# Designing a minibinder for a PqqD family protein

The target is a PqqD family protein from Bacillaceae: MAIKINKHIIFHEEKNESMLINFVDNYMIGLDQVSTLIWKELMKDRDEIEIINYLAEKYQEDKKLLYKDVKEFLNDLEQAGVIKK

We start from this 81-residue minibinder: MIRFLPRLKGLAAFLPFYLRFLSRANNEEWDEEFFREVEEKFEELLEKIQKTSDEEEIEKLIKEFLASVEKLREEFEKRRQ

The predicted pose of the binder on its target:
Amino acid sequence: MAIKINKHIIFHEEKNESMLINFVDNYMIGLDQVSTLIWKELMKDRDEIEIINYLAEKYQEDKKLLYKDVKEFLNDLEQAGVIKK
Amino acid sequence: MIRFLPRLKGLAAFLPFYLRFLSRANNEEWDEEFFREVEEKFEELLEKIQKTSDEEEIEKLIKEFLASVEKLREEFEKRRQ
Repeated sequence: MAIKINKHIIFHEEKNESMLINFVDNYMIGLDQVSTLIWKELMKDRDEIEIINYLAEKYQEDKKLLYKDVKEFLNDLEQAGVIKK
Repeated sequence: MIRFLPRLKGLAAFLPFYLRFLSRANNEEWDEEFFREVEEKFEELLEKIQKTSDEEEIEKLIKEFLASVEKLREEFEKRRQ
């Protein structure tokens, strides 16, 4: 199932953190290191499972916990109008 | 994991958050001269954006600003070496 990114979102990365800027609605969302990695995978059209597998290998974390966190992050982005499922 | 900022009224309110973002992302390695130059570039951006309602022009101006800050950061990193 493809996740669509709002076309008015500009991604700006500085080292390992980032900002999402909506230049039409004039807001910014700050992303920490892990959220930045998730966003980069979304820009590559990766699905939720691919993102969870990537994070689990990178951080040696439980996929069950990652699934919950990734799902909550994506829901928060959707509620903010950044993505559409 | 997620750090959400409240919605801001207009781009002018972004500057304090943007400067804080730059400072945190670089472990406060930047000096006051760098931040002053970023502030000047941001004020120029706001002046240009206020003169247009064209979404494509606004997007272009913001991207140009971000690219110019990246170049400025690279210049300051070279000076530190």

The target offers a sheet with helices beside it. The binder's N-terminal strand runs along target I29 and G30, near the helix carrying target F73. Its first helix lies over target H12, E14, M19 and M28, and its third reaches target I10 and F23.

All structures and outcomes here are model predictions, plausible but untested. Each variant is compared with the parent, the best design so far. Residues are the binder's unless called the target's.

## The helices and the N-terminal strand

F21 lies across target H12, E14, E17, S18 and M19, R24 grazes target E17, and R73 forms a salt bridge with target E14. With F21Y, R24A and R73K, would you expect a stronger or weaker binder? Weaker, the model predicts. It cannot place this variant reliably, so contacts offer no explanation.

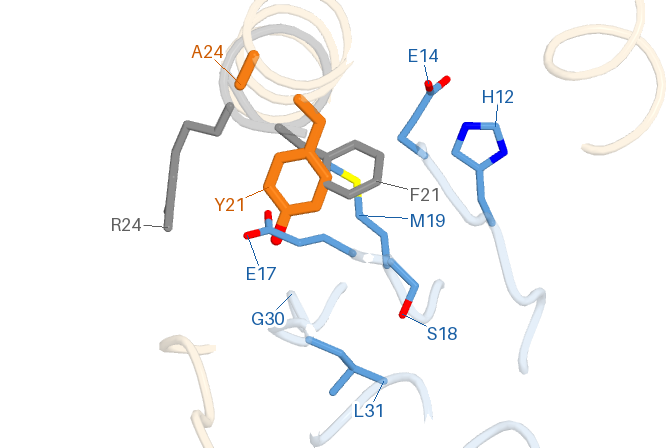
F21Y and R24A near target H12, E14, E17 and M19, with old side chains gray, new ones orange and target residues blue. These views use one predicted model apiece and draw its polar contacts as dashes; the text counts only contacts that most of the models share.

F4 rests against target I29, D76 and L77, E55 against target V24, and K63 against target I10, while W30 has no lasting partner. What do F4M, W30K, E55S and K63L do to predicted affinity? They reduce it. The pose is uncertain, though losing the ring at position 4 could leave a greasy patch less well covered.

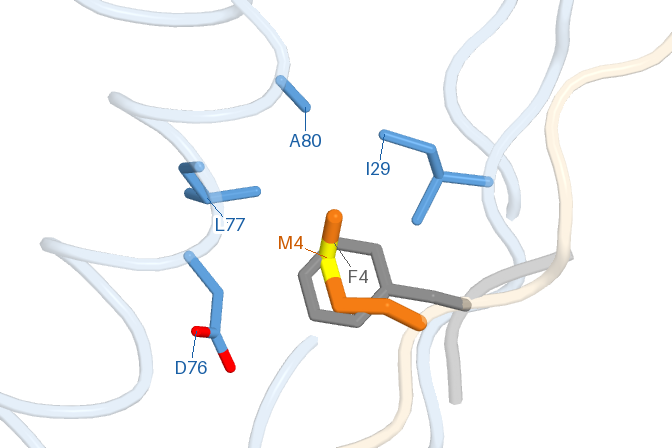
F4M beside target I29, D76, L77 and A80.

Y18 hydrogen-bonds to target H12 and touches target M19, and E59 meets target F23. Is predicted binding gained or reduced with Y18H and E59F? Reduced, with no dependable pose. A shorter histidine may not reach tyrosine's partners, but either mutation could be responsible.

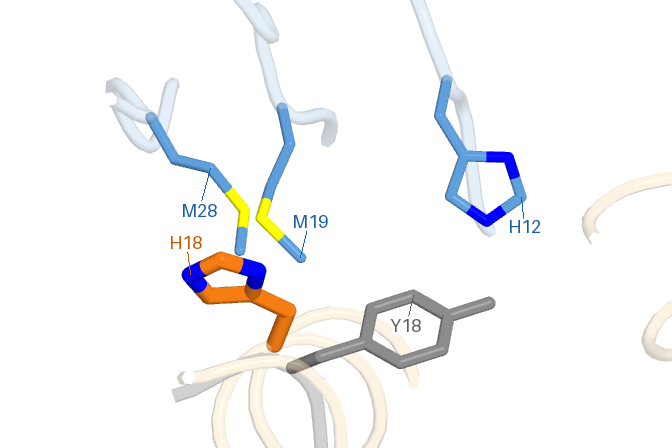
Y18H, overlaid on the parent's pose, near target H12, M19 and M28.

E59 still lies against target F23, while P6 and E70 have no consistent partners. What is your verdict on P6V, E59M and E70S: help, hindrance or neither? A large predicted help, and this becomes the parent. V6 forms a backbone hydrogen bond with target M28, M59 spreads over target H8, I10 and F23, and S70 hydrogen-bonds to target E14. Valine supplies the backbone NH that proline lacks, methionine suits a greasy surface, and serine removes a negative charge near an acid. Any of these may contribute.

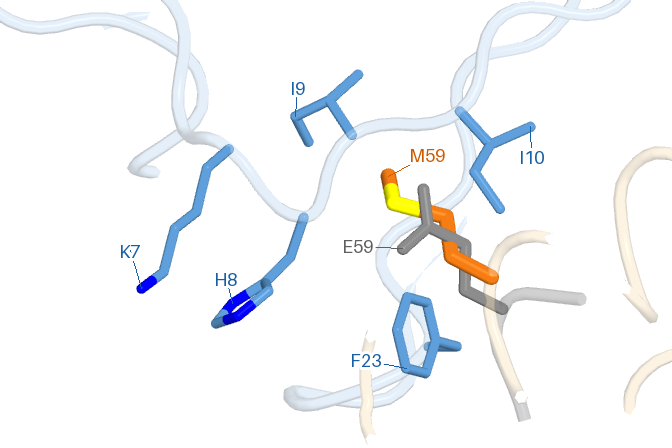
E59M among target H8, I10 and F23.

## The face around target E14 and the chain's tip

G10 brushes target N26, F21 covers target E14, E17, S18 and M19, and E77 pairs with target K15. Would G10Q, F21R and E77D make a stronger or weaker binder? Far weaker, by prediction, and no pose is trustworthy. Arginine looks attractive beside two glutamates, but perhaps cannot replace a broad ring.

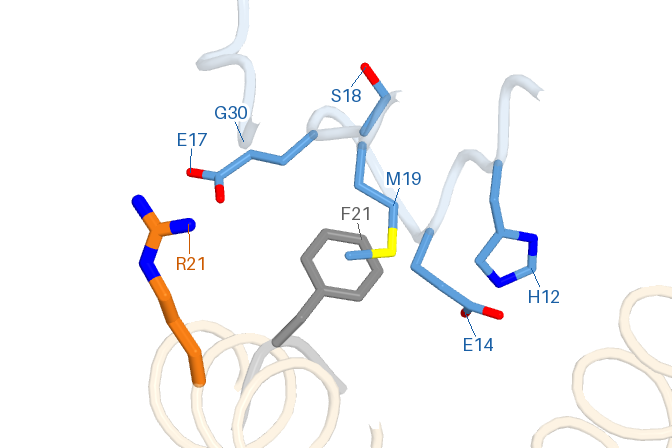
F21R, overlaid on the parent's pose, near target E14, E17, S18 and M19.

I2 nestles against target I29 and F73, and F21 sits as before. What do I2W and F21Y do to modelled affinity? They cut it sharply. Y21 adds hydrogen bonds to the backbone of target E14 and E17. W2, however, leaves its hydrophobic partners for target D32, and M1 loses its bonds to that residue. Tryptophan may be too bulky here, though tyrosine could share the blame.

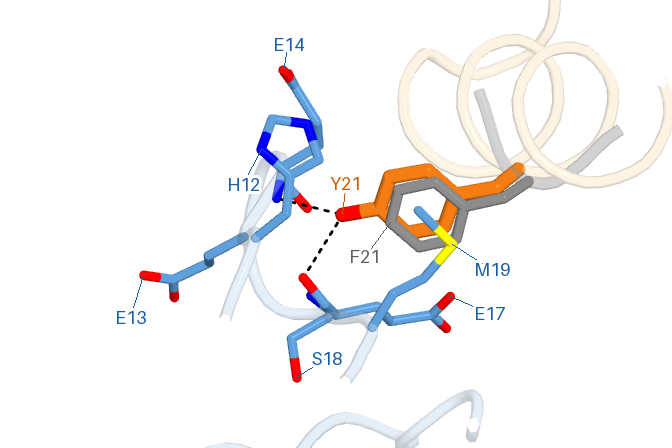
F21Y beside target H12, E14, E17 and M19.

M1 hydrogen-bonds through its backbone to target D32 and S35 and touches target V34, D69 and F73. L5 contacts target I29, and F14 contacts target M19, I21 and M28. Is binding expected to be gained or reduced with M1I, L5M and F14Y? Reduced. M5 reaches target A80 and Y14 bonds to the backbone of target N22 and Y27, but I1 loses methionine's packing. Those additions may not repay a looser tip.

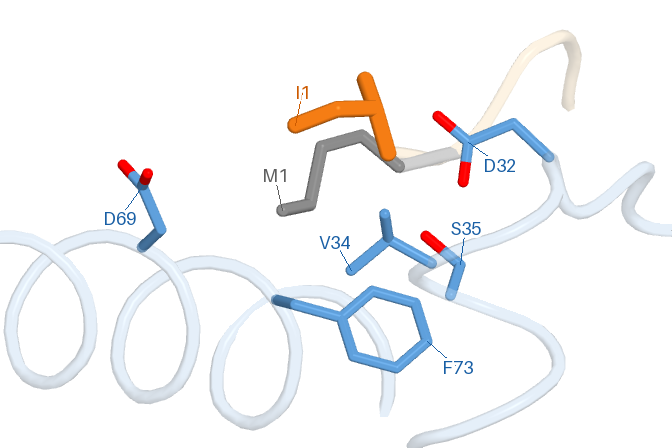
M1I near target D32, V34, S35, D69 and F73.

R3 forms a salt bridge with target E17 and a backbone bond with target G30. L5 touches target I29, and F21 covers its usual patch. Are R3N, L5I and F21W a help, a hindrance or neither? Neither, in the prediction, so the parent stays. N3 keeps the backbone bond without the bridge, I5 keeps target I29, and W21 extends to target H12. Gains and losses may cancel, or each may be small.

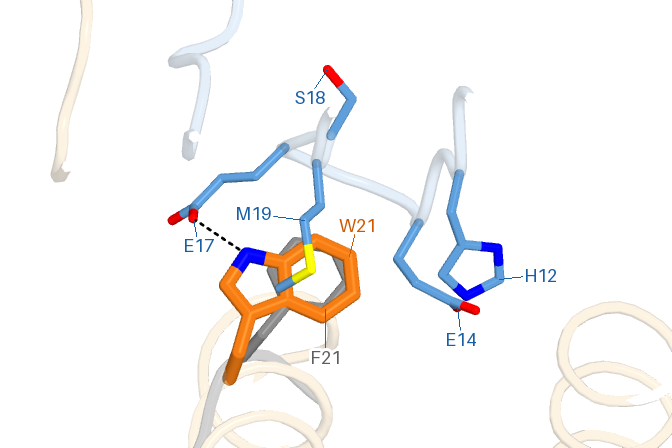
F21W over target H12, E14, E17, S18 and M19.

## The strand edge and the patch at target M28

I2 touches target I29 and F73, and V6 bonds to target M28. F21 covers target E14 and its neighbors, and M59 covers target H8, I10 and F23. With I2F, V6L, F21L and M59I, should we expect stronger or weaker binding? Weaker, the model says. L21 keeps its partners, but the binder shifts: F2 moves to target D32, I59 loses target F23, and M1 loses hydrogen bonds. Again, a ring at position 2 may displace the tip.

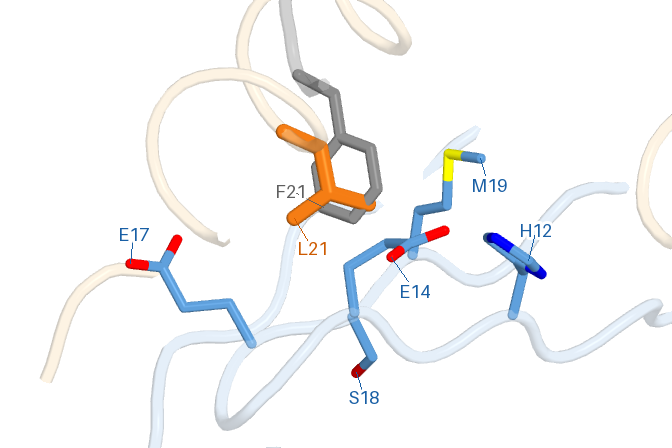
F21L against target E14, E17, S18 and M19.

F14 and F17 both touch target M28, with F14 also on target M19 and I21. F21 lies by target E14 and E17, and E77 pairs with target K15. What do F14Y, F17L, F21R and E77Q do to computed affinity? They lower it greatly, leaving no reliable pose. F21R is now common to two large losses, suggestive but never tested alone.

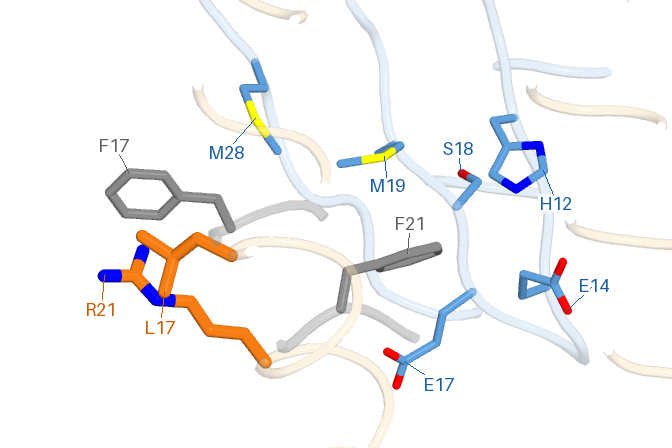
F21R and F17L, overlaid on the parent's pose, near target E14, E17, M19 and M28.

R3 bridges to target E17, F14 touches target M19, I21 and M28, A25 meets target E14, and N26 skims target K15. Is predicted binding gained or reduced with R3Q, F14M, A25V and N26H? Gained, and all four carry forward. Q3 keeps the backbone bond to target G30 and lies along target L31 and D32, while M14 retains target I21 and M28. V25 reaches target E14, K15 and E17, and H26 hydrogen-bonds to target E14. The salt bridges from R3, R73 and E77 disappear, so close fit may matter more than exposed charge pairs.

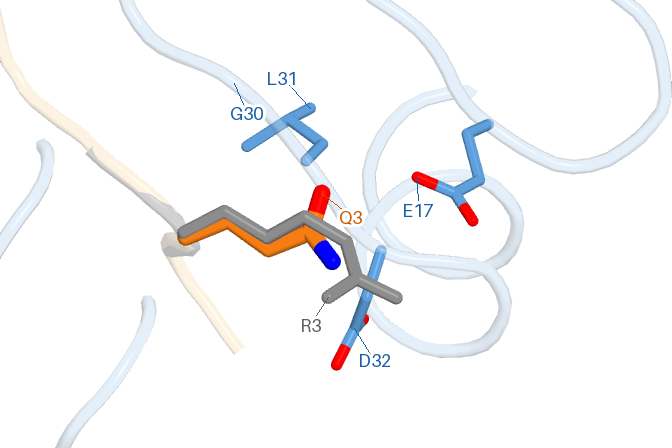
R3Q beside target E17, G30, L31 and D32.

L5 touches target I29, R7 target Y27 and L66 target H12, while G10 just reaches target N26. Your verdict on L5M, R7V, G10Q and L66F? A predicted hindrance. The binder shifts, with V7 and Q10 meeting target F23 and F66 moving to target I21. M5 loses target I29 and M1 loses hydrogen bonds, so the new contacts seem to come at the strand's expense.

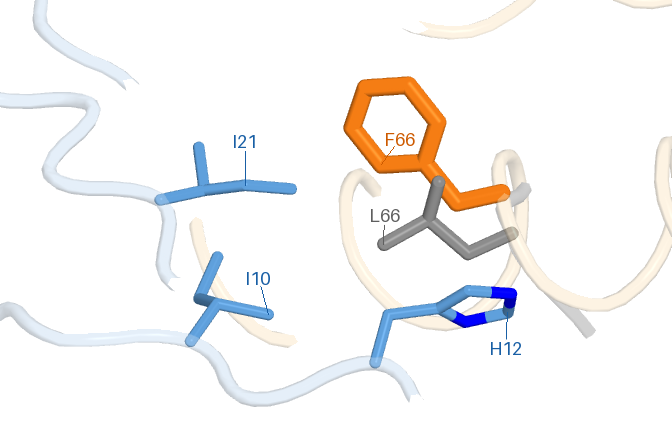
L66F near target I10, H12 and I21.

## The N-terminus and the first helix

L5 rests on target I29, and H26 bonds to target E14 and touches target K15. Would L5D and H26F give a stronger or weaker binder? Much weaker, as modelled. D5 has no stable contact, F26 touches both target residues without a hydrogen bond, and M1 again loses bonds. Each mutation looks mismatched: a charge by a greasy residue, and a greasy ring by charges.

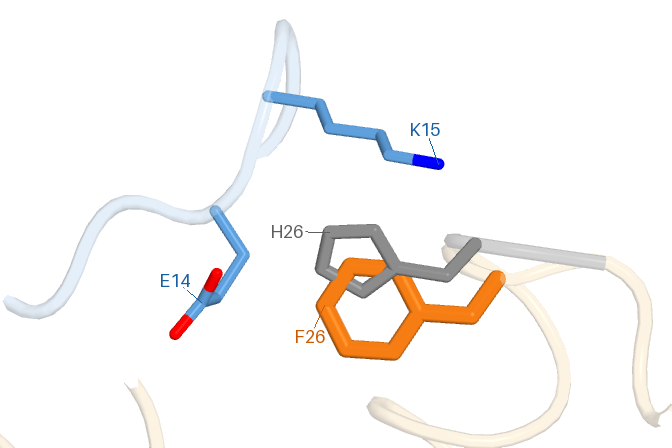
H26F beside target E14 and K15.

M1 bonds to target D32 and S35, and R24 pairs with target E17. F4 lies along target M28, I29 and G30, bonding to the last through its backbone. What do M1Y, F4N and R24K do to predicted affinity? They reduce it steeply, and placement becomes uncertain. Asparagine is probably a poor substitute for a ring on this hydrophobic strand.

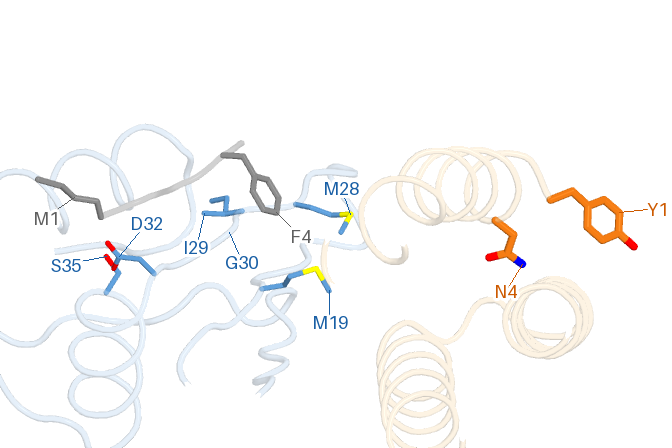
M1Y and F4N, overlaid on the parent's pose, near target M28, I29, G30, D32 and S35.

V6 bonds to target M28, R7 leans on target Y27, and F21 covers target E14, E17, S18 and M19. Is modelled binding gained or reduced with V6L, R7N and F21L? Greatly reduced, without a credible pose. Leucine favors strands less than valine and is less broad than phenylalanine, but V6L and F21L only ever appear together.

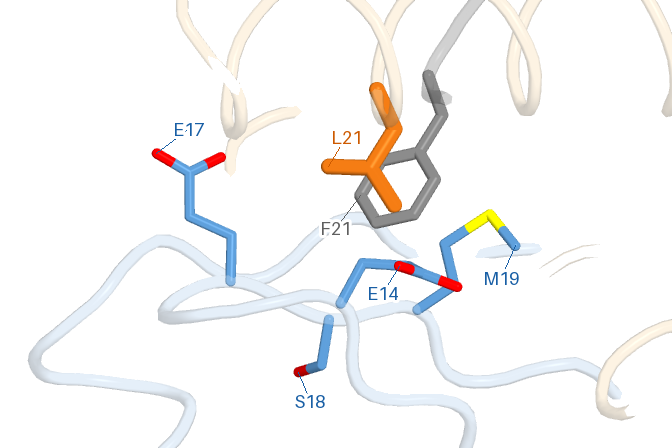
F21L near target E14, E17, S18 and M19.

M1 holds target D32 and S35, and L22 touches target E14. Are M1L and L22R a help, a hindrance or neither? A severe hindrance, the model predicts. With the pose unresolved, contacts cannot say why, but offering target E14 a positive charge is evidently no guarantee.

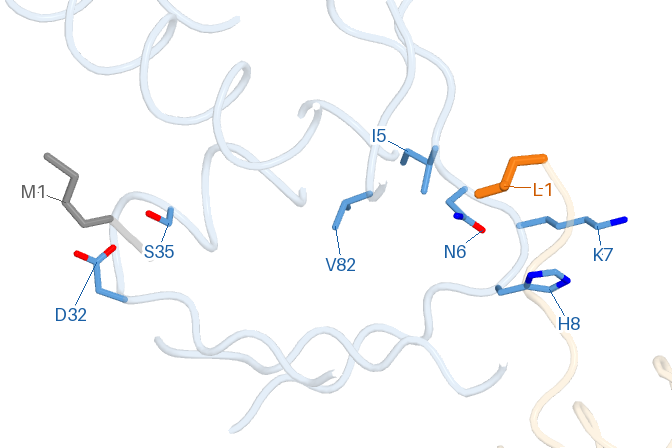
M1L, overlaid on the parent's pose, with target K7, H8, D32 and S35.

F17 contacts target M28, and F21 spans target E14, E17, S18 and M19. With F17V and F21W, would you expect a stronger or weaker binder? Stronger, by prediction, and both are kept. V17 still touches target M28, and W21 adds target H12. F21W earlier appeared in a tie, so the smaller neighbor may make room for tryptophan, or may help by itself.

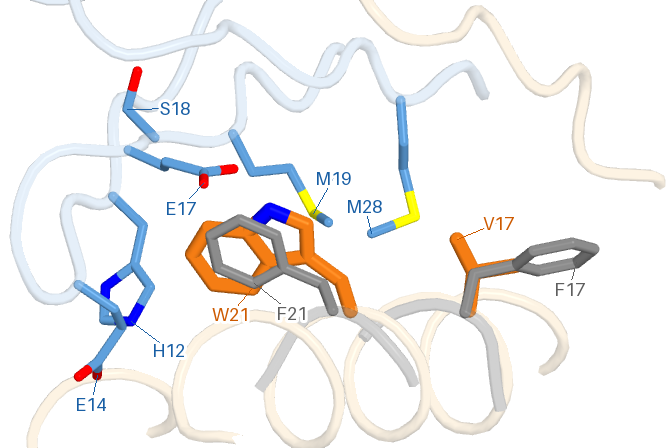
F21W and F17V against target H12, E14, E17, M19 and M28.

## The whole interface

That variant is the best overall, with a confidently modelled interface and predicted binding far better than at the start: MIQFLVRLKGLAAMLPVYLRWLSRVHNEEWDEEFFREVEEKFEELLEKIQKTSDEEEIMKLIKEFLASVSKLREEFEKRRQ

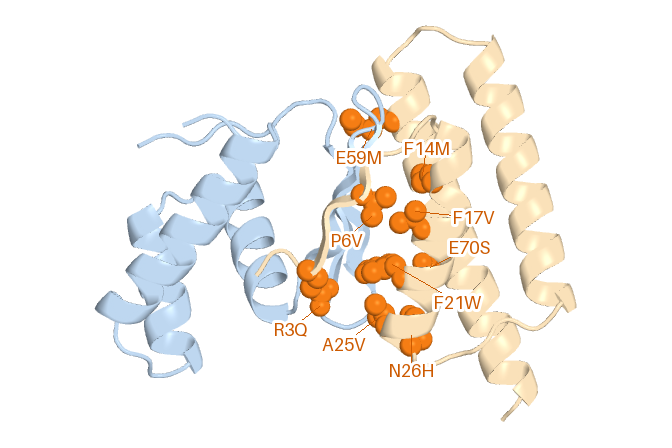
The final complex, with the target pale blue, the binder pale orange and side chains that differ from the start as orange spheres.

Mutations came in groups, so preferences at single positions are inferences. The predictions favor a strand that pairs its backbone with target N26, M28, G30 and D32. That means an NH at position 6, as in valine, methionine at 1, and hydrophobic I2, F4 and L5 against target I29. Position 3 can be neutral glutamine.

On the first helix, they favor tryptophan at 21 over target H12, E14 and M19, with methionine at 14 and valine at 17 against target M28. Y18 hydrogen-bonds to target H12. Around target E14, they favor hydrogen-bonding H26 and S70, with V25 for packing. On the third helix, M59 and I62 give target I10 and F23 nonpolar cover.

They disfavor replacing M1, rings at 2, asparagine at 4, aspartate at 5, phenylalanine at 26, and tyrosine, leucine or arginine at 21. Above all, they argue against buying new contacts at the cost of the N-terminal strand's hold.